# A nanobody against the strands and loops of a DUF6265 protein

A phenylalanine stood in a loop beside a set of β-strands, offering an aromatic surface among charged neighbors. It belonged to our target, a DUF6265 domain-containing protein from Pseudoxanthomas.

The target sequence: MKRLATFFLAVSTTWMATSASANDLDWLAGHWCGQRGKTFSEETWMAPRGGLLIGMHRDTRDGRAAGFEFMRIAQQDGRWVLLAQPGGGAVTAFPAQSVAQDRVVFANPAHDFPKRVIYSRSDADTLHARVDDGRDDGKALEWTWRRDCDAPPSP

The starting nanobody: QVQLVESGGGLVQPGGSLRLSCAASGFTFSNYVMNWVRQPPGKGLEWVSAIWQNGEFKYYADSVEGRFTIIRDNDKKMVYLQMTSLKTEDTAVYYCARVSSSIHGHWELPPDPEGQGTQVTVSS

Modelled complex:
């Protein structure tokens, strides 16, 4: 009687943990600015670290401060959430509705306006921002910003 | 119930002055950016002016800058529009309006009125 020896080769698959969530919004980091009419707008985002982006927005009009906003984008329960503080005031939360390679849609349908805050990047040096009433053809405000653009001179 | 009650409109000659008032109730007034918007005869809403929660930033449409002054009193829950050097093109129904949050330059999109408005007529 011949003994059949069966060798089972155990293949160990090592799963490498990846930090995917911070990389989703890497493209948002930088200093972004542009002129629209009399208003010069700028928005700065720190690079994502530990599931957190910290940002700020400043408007300048006719060479004078015309408003500001503190912002952060943080993970809450596995979801990106924009936390906006216009004028450093109360927090309004906009959970991410969608996250893509170079586009993010933050939405709060219960907010009066805006209901959506949308960032998209068309190339390395161009950031698009949009706020709207939740409709593509509705009430909206749009910006096209350049990376590290020149500010207008102070008066 | 949210209420915004505009008053102080009237008939005035070109070069004249008026002060509009807006009395607010039914919401936390100091949390809102307050606006004046107007509707000229046969036209849509135009944004006129805005004032931030603490009054630290004031904005005006190009057509009224230097002639109109927006004022708020958070204790009295009042917004005012002091109008001077009035022109016939300032003829409109004037409304105050509120925005609960302004992420960016929201004043370029007039918020919806919630009150009846007050008529300003500038004619010779």

Residues are numbered sequentially along each chain, without an antibody numbering scheme. Every structure and binding effect here was predicted by a model, and none was measured. A script chose the mutations, each time altering the running best.

That phenylalanine was target Phe113. The binder's third complementarity-determining region, CDR3, lay against it, while CDR2 covered the target strand from Ala65 to Phe68.

## CDR3 and the Phe113 loop

We begin with Ser102→Met + His106→Tyr, both in CDR3. The serine grazed target Glu69 and Pro86, and the histidine leaned on Phe113. The prediction was essentially unchanged, so the starting design stayed. Tyr106 kept the ring contact, while Met102 reached target Glu69, Met71 and Val117 and made a backbone hydrogen bond to Glu69. Extra contact alone was apparently not enough.

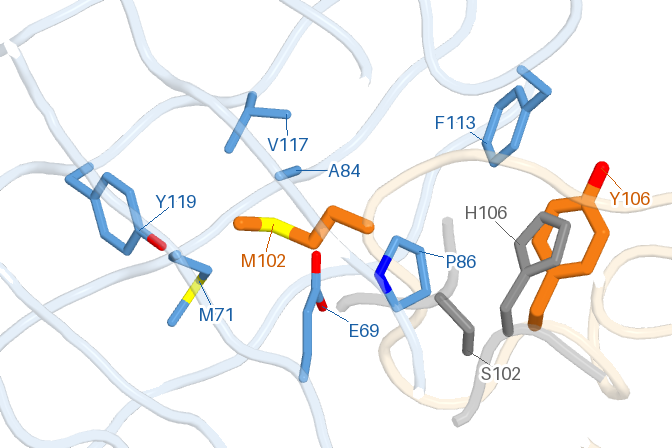
Ser102→Met + His106→Tyr near target Glu69, Met71 and Phe113, with the old binder overlaid on the new pose, old side chains gray, new ones orange and target residues blue. Here and below, any dashes link polar atoms that lie close in one sampled model; the description keeps to bonds found in a majority of the models.

Next came Phe57→Leu + Leu109→Trp + Pro111→Ser. Binder Phe57 covered target Ala65, Gly67 and Phe68, Leu109 nestled among target Phe113, Lys139, Ala140 and Leu141, and Pro111 skimmed that lysine. The mutant was computed to be unfavorable and could not be placed reliably. Tryptophan may have been too bulky for the leucine's niche, though the other mutations could share the blame.

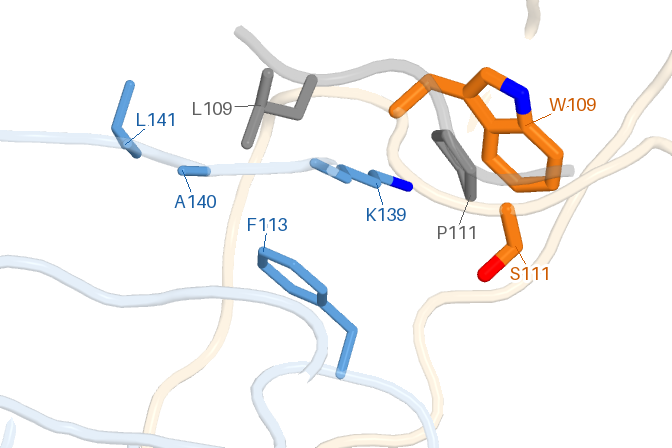
Leu109→Trp + Pro111→Ser, overlaid on the earlier pose beside target Phe113, Lys139, Ala140 and Leu141.

In Ser101→Thr + Ile103→Ala, the serine had lightly met target Pro86, Thr92, His111 and Phe113, and the isoleucine had rested on Glu69. A predicted loss followed, with no dependable binding geometry. Removing most of the isoleucine's nonpolar surface was one possible cause.

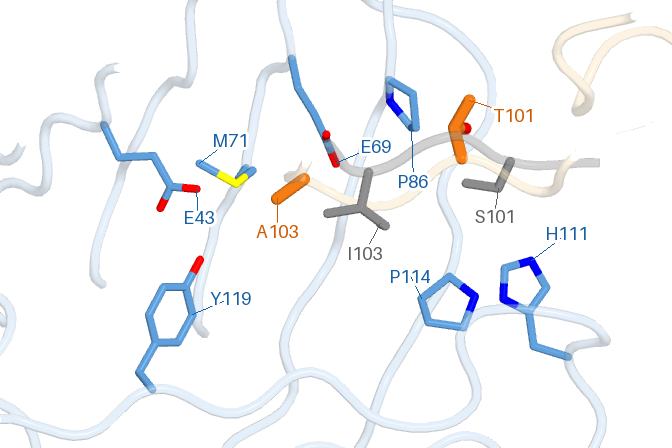
Ser101→Thr + Ile103→Ala near target Glu69, Pro86 and His111.

Ser101→Glu changed that same serine alone, beside target Pro86 and His111. It was computed to be unfavorable. The pose was uncertain, so we can only infer that a carboxylate, which is costly to strip of water, suited this spot poorly.

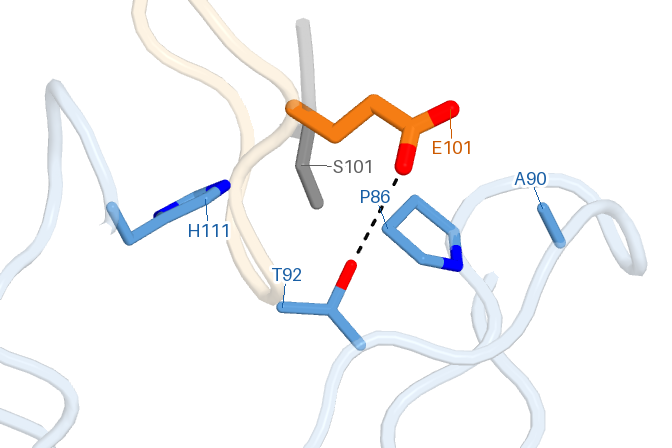
Ser101→Glu among target Pro86, Ala90, Thr92 and His111.

Ile103→Tyr + His106→Leu replaced the binder's contacts with target Glu69 and Phe113, respectively. The predicted effect was neutral, and neither mutation was kept. Neither new side chain found a lasting partner, which suggested that the old contacts mattered little at this stage.

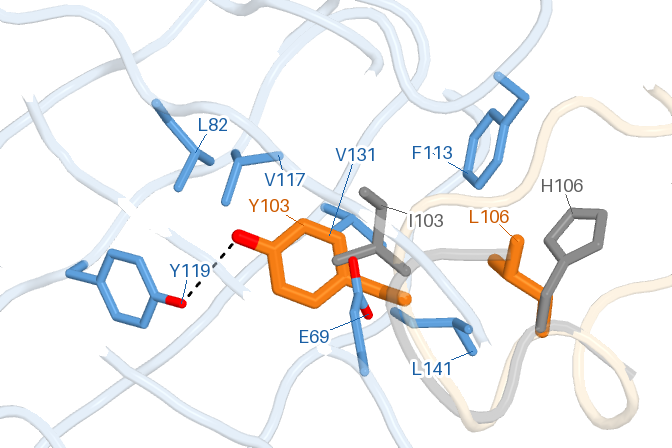
Ile103→Tyr + His106→Leu with target Glu69, Phe113 and Tyr119.

Ser101→Arg + Ile103→Asn + Leu109→Arg altered the serine near target Pro86, the isoleucine on Glu69 and the leucine between Phe113 and Leu141. This brought a predicted loss, and the binder's placement was unresolved. Exchanging hydrophobic side chains for polar ones while adding positive charge may have been too disruptive.

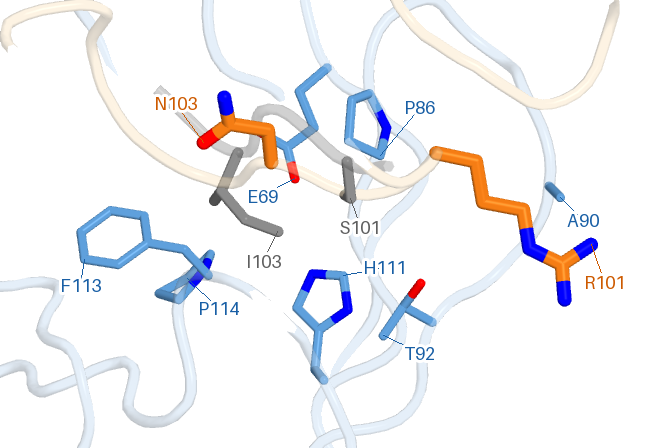
Ser101→Arg + Ile103→Asn near target Glu69, Pro86 and Phe113.

Now consider Ser100→Leu + His106→Leu + Leu109→Tyr. Binder Ser100 hydrogen-bonded to target His111 and Asp112, while the other two residues lay against Phe113. The combination was computed to be unfavorable, without a trustworthy pose. Leucine at 106 had already appeared in a neutral mutant, so suspicion fell more on the missing serine hydroxyl or the larger ring at 109.

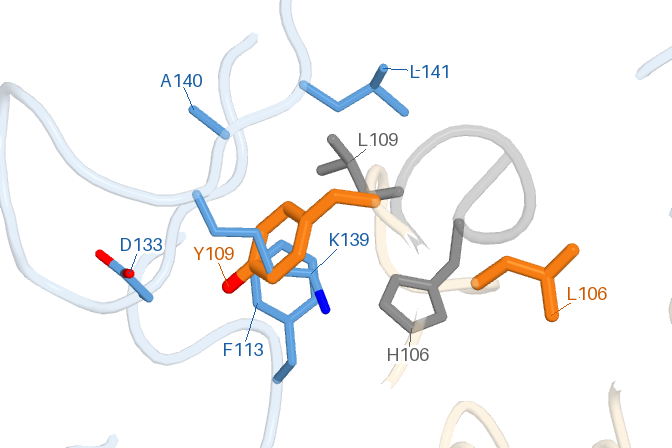
His106→Leu + Leu109→Tyr, overlaid on the earlier pose near target Phe113, Lys139 and Leu141.

## The strand surface and its surroundings

Phe57→Tyr + Ser102→Gly + His104→Tyr spanned CDR2 and CDR3. The phenylalanine sat on target Ala65, Gly67 and Phe68, and the serine brushed Glu69 and Pro86. The histidine hydrogen-bonded to target His57 and lay against it and Trp143. The result was a predicted gain, and this mutant became the running best.

Binder Tyr104 hydrogen-bonded to target Glu43 and contacted His57, Glu69, Val131 and Trp143. Binder Tyr57 covered target Ala65 through Gly67, and Gly102 remained peripheral, while binder Tyr59 lost its bond to the target Gly67 backbone. The longer reach of Tyr104 may have helped, but no mutation was tested separately.

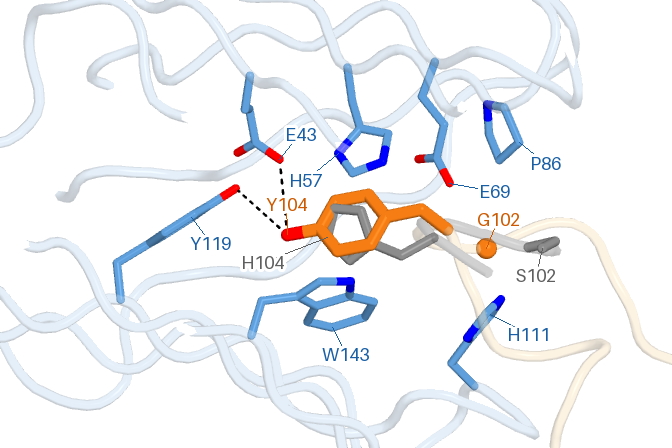
Ser102→Gly + His104→Tyr with target Glu43, His57, Glu69 and Trp143.

Gly105→Pro put a rigid residue at a CDR3 position that only skimmed target Leu141. It made no appreciable difference to the prediction, and glycine stayed. The proline grazed target Asp59 and Ala66, binder Tyr59 recovered its lost bond, and Ile103 reached target Leu82 and Phe94. The loop seemed to tolerate stiffening here without benefiting from it.

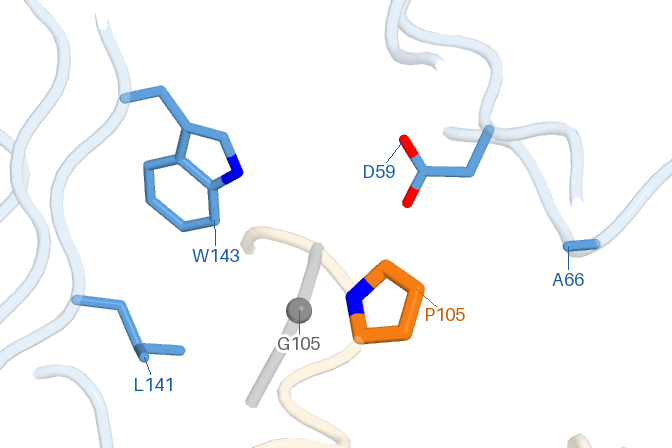
Gly105→Pro near target Asp59, Ala66, Leu141 and Trp143.

Val33→Asp placed a charge in CDR1, where the valine had no consistent contact with the target. The predicted gain was large, and the mutation was carried forward.

The aspartate had no steady target partner either. Elsewhere, binder Gln53 gained a hydrogen bond to the target Pro86 backbone, Ser100 lost its bond to target His111, and Tyr104 let go of target Glu43 and His57. These contacts did not explain the result. An indirect effect on loop shape or overall charge was possible.

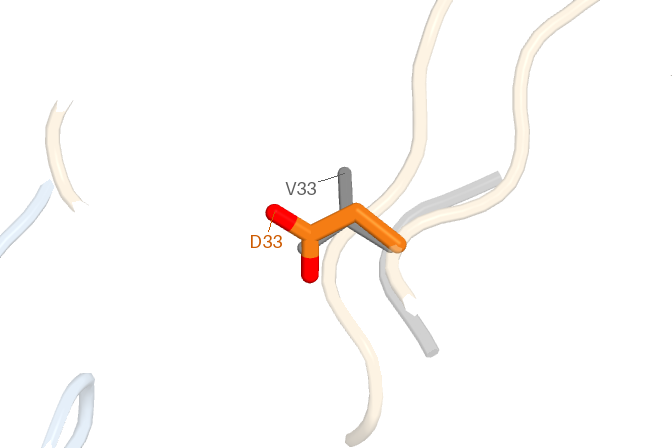
Val33→Asp, with no target residue near enough to be drawn.

## CDR3 between the strands and loops

Ser100→Pro + Ser101→Pro + Leu109→Gly involved the serine bonded to target Asp112, its neighbor near target Pro86, and the leucine in the Phe113 niche. It was computed to be strongly unfavorable, and the binder shifted. Pro100 met target Phe113, but Pro101 and Gly109 held nothing steadily, and Tyr57 left target Ala65 and Ala66. Proline lacks both a hydroxyl and a backbone NH, and glycine has no side chain, so two anchors probably went at once.

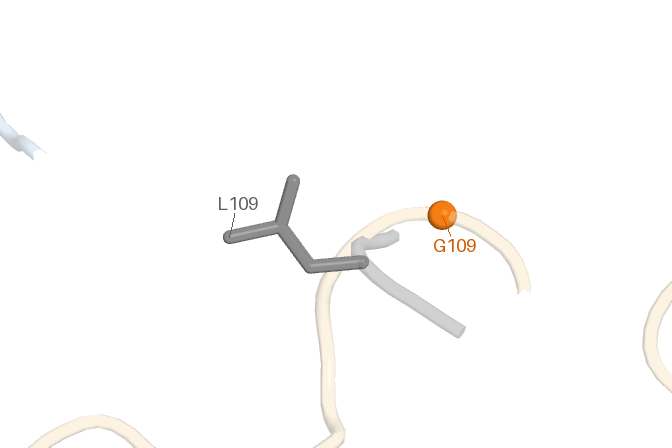
Leu109→Gly, with the old binder overlaid on the new pose and no target residue near enough to be drawn.

What about Ile103→Thr + Pro110→Leu? In the running best, the isoleucine now lay across target His57, Gly67, Phe68 and Glu69, while the proline grazed Lys139. The answer was a predicted loss. Thr103 contacted target Phe113 and Pro114 instead, Leu110 stayed marginal, and Leu109 lost touch with target Ala140. A smaller, more polar residue at 103 may have been unable to hold the strand surface.

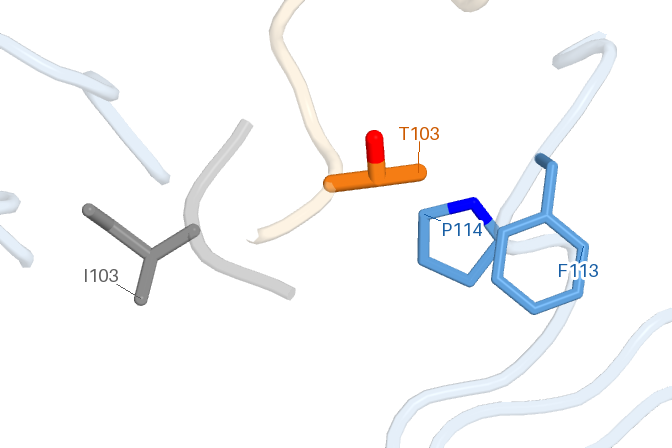
Ile103→Thr beside target Phe113 and Pro114, with the old binder overlaid on the new pose.

Tyr57→Phe + Ser100→Thr + Tyr104→His restored two starting residues and added a methyl group at 100. Binder Tyr57 had covered target Ala65 through Phe68, Ser100 had bonded to target Asp112, and Tyr104 had only brushed target Leu141. A large predicted loss resulted.

Yet Phe57 and Thr100 preserved the old contacts, and His104 hydrogen-bonded to target Glu69. The visible cost lay at binder Ile103, which came away from target His57, Gly67 and Phe68, perhaps because CDR3 had rearranged.

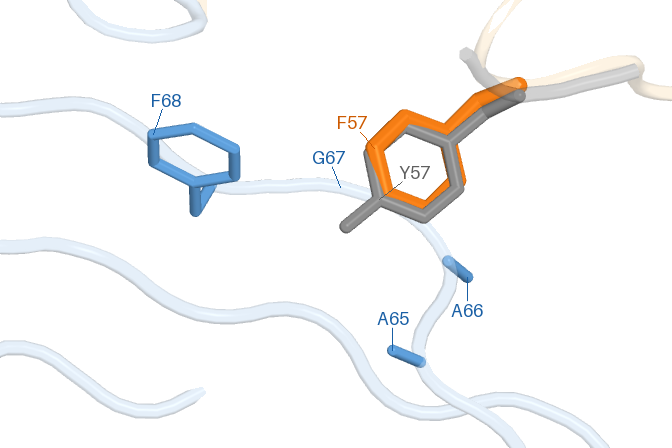
Tyr57→Phe against target Ala65, Ala66, Gly67 and Phe68.

Tyr57→Phe + Ile103→Leu changed two binder residues that shared target Gly67 and Phe68. The pair was computed to be unfavorable. Phe57 again kept the strand contacts, whereas Leu103 settled on target Glu69 and Met71. New hydrogen bonds from binder Tyr104 to target Glu43 and Tyr119 did not compensate. Isoleucine's branching may have fitted better, although the missing hydroxyl at 57 could also have mattered.

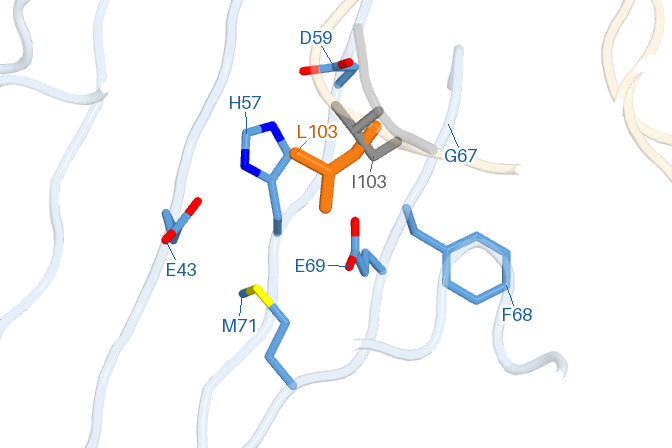
Ile103→Leu with target His57, Gly67, Phe68, Glu69 and Met71.

## Around the target's Pro86 loop

In Gln53→Asn + Ser101→His, both binder positions faced target Pro86. The glutamine hydrogen-bonded to its backbone, and the serine made only glancing contact. This mutant was computed to be favorable and became the running best.

The shorter Asn53 had no stable contact, but His101 both bonded to that backbone and rested against the proline. A compact ring able to donate a hydrogen bond plausibly suited this spot better than glutamate had, though the gain belonged to the pair.

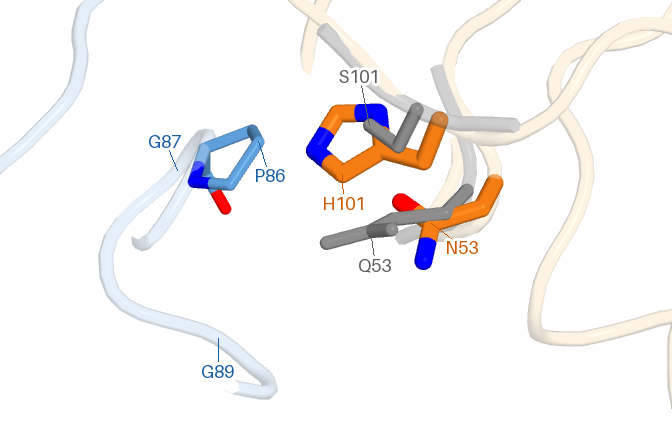
Gln53→Asn + Ser101→His beside target Pro86, Gly87 and Gly89.

Trp52→Leu replaced the CDR2 indole lying over target Gly67, Phe68 and Gly87. On its own, it produced a large predicted loss. Leucine made no lasting contact, and its neighbors loosened too: Tyr57 left target Phe68, His101 lost its bond to target Pro86, and Ile103 left target His57. Glycines leave the backbone exposed, and a broad, flat ring probably covered it in a way leucine could not.

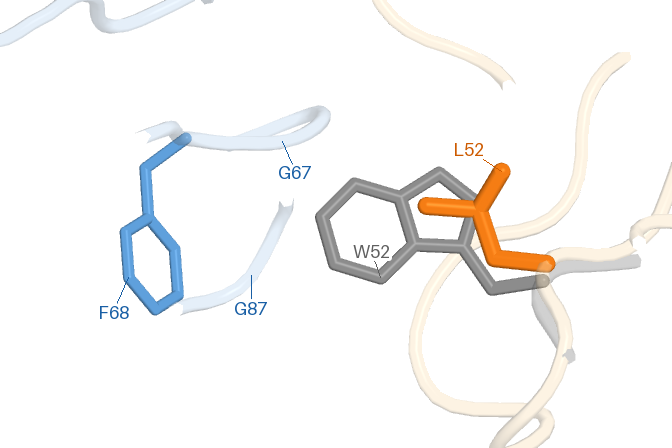
Trp52→Leu with target Gly67, Phe68 and Gly87.

Val99→Leu + Gly102→Arg + Leu109→Asp brings us back to CDR3. The valine had grazed target Asp112 and the glycine Pro86, while the leucine filled the niche between target Phe113 and Leu141. The mutant was computed to be strongly unfavorable.

The pose moved, all three new residues made only faint contact, and binder Glu108 lost its salt bridge to target Arg36. A carboxylate in a largely nonpolar niche was a likely contributor, though it was not tested alone.

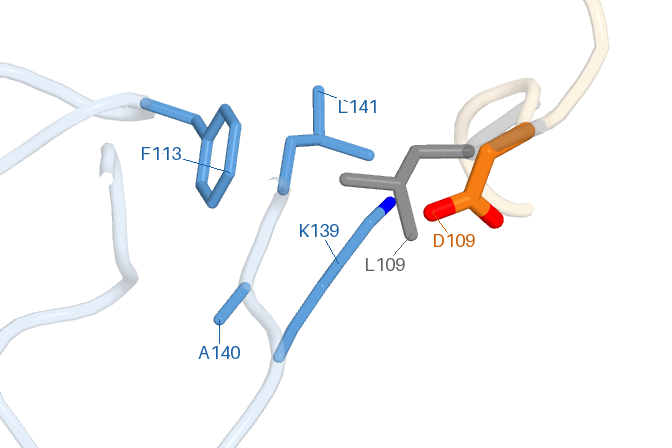
Leu109→Asp near target Phe113, Lys139, Ala140 and Leu141.

Tyr59→Thr + Ser100→Gln + His101→Trp changed binder residues that hydrogen-bonded to the target's Ala66 backbone, Asp112 and Pro86 backbone, respectively. The predicted loss was large, and no reliable pose emerged to explain it. Each replacement changed the side chain's reach, which could have put those bonds out of register.

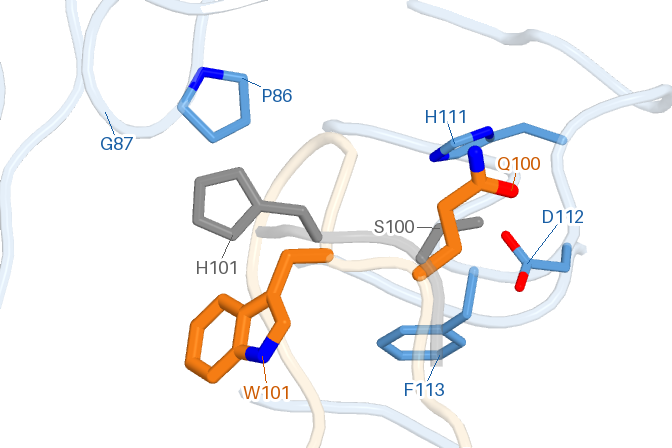
Ser100→Gln + His101→Trp, overlaid on the earlier pose near target Pro86, His111 and Asp112.

## The whole interface

The best design overall carried Val33→Asp + Gln53→Asn + Phe57→Tyr + Ser101→His + Ser102→Gly + His104→Tyr. It showed a large predicted gain over the start, with a confidently modelled interface.

Its sequence: QVQLVESGGGLVQPGGSLRLSCAASGFTFSNYDMNWVRQPPGKGLEWVSAIWNNGEYKYYADSVEGRFTIIRDNDKKMVYLQMTSLKTEDTAVYYCARVSHGIYGHWELPPDPEGQGTQVTVSS

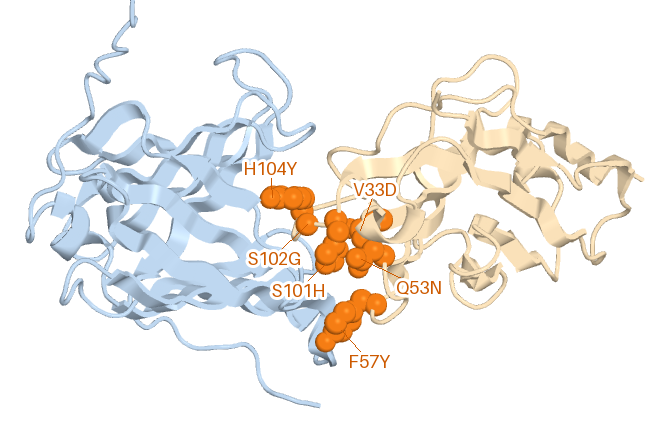
The whole final complex, with the target pale blue, the binder pale orange and the side chains that differ from the start as orange spheres.

So what did this target want? Along its strand from Ala65 to Phe68, the predictions favored aromatic binder residues: Trp52 most clearly, with Tyr57 alongside and Tyr59 bonding to the backbone. In CDR3 they favored a small hydrogen-bonding serine at 100 for target Asp112, histidine at 101 for Pro86, isoleucine at 103 across the strands, and leucine at 109 beside Phe113. Binder Tyr104 rested on target Pro114 and Val131, while binder Asp62, Glu108 and Asp112 formed salt bridges with target Lys38, Arg36 and Lys139, respectively. Aspartate at binder position 33 was strongly favored despite having no steady target contact.

The predictions argued against leucine at binder position 52 and glutamate at 101. They also discouraged replacing Ser100 or making Leu109 aromatic, charged or tiny, although that evidence came entirely from combined mutations. Overall, they favored keeping these closely fitted side chains over simply adding contacts.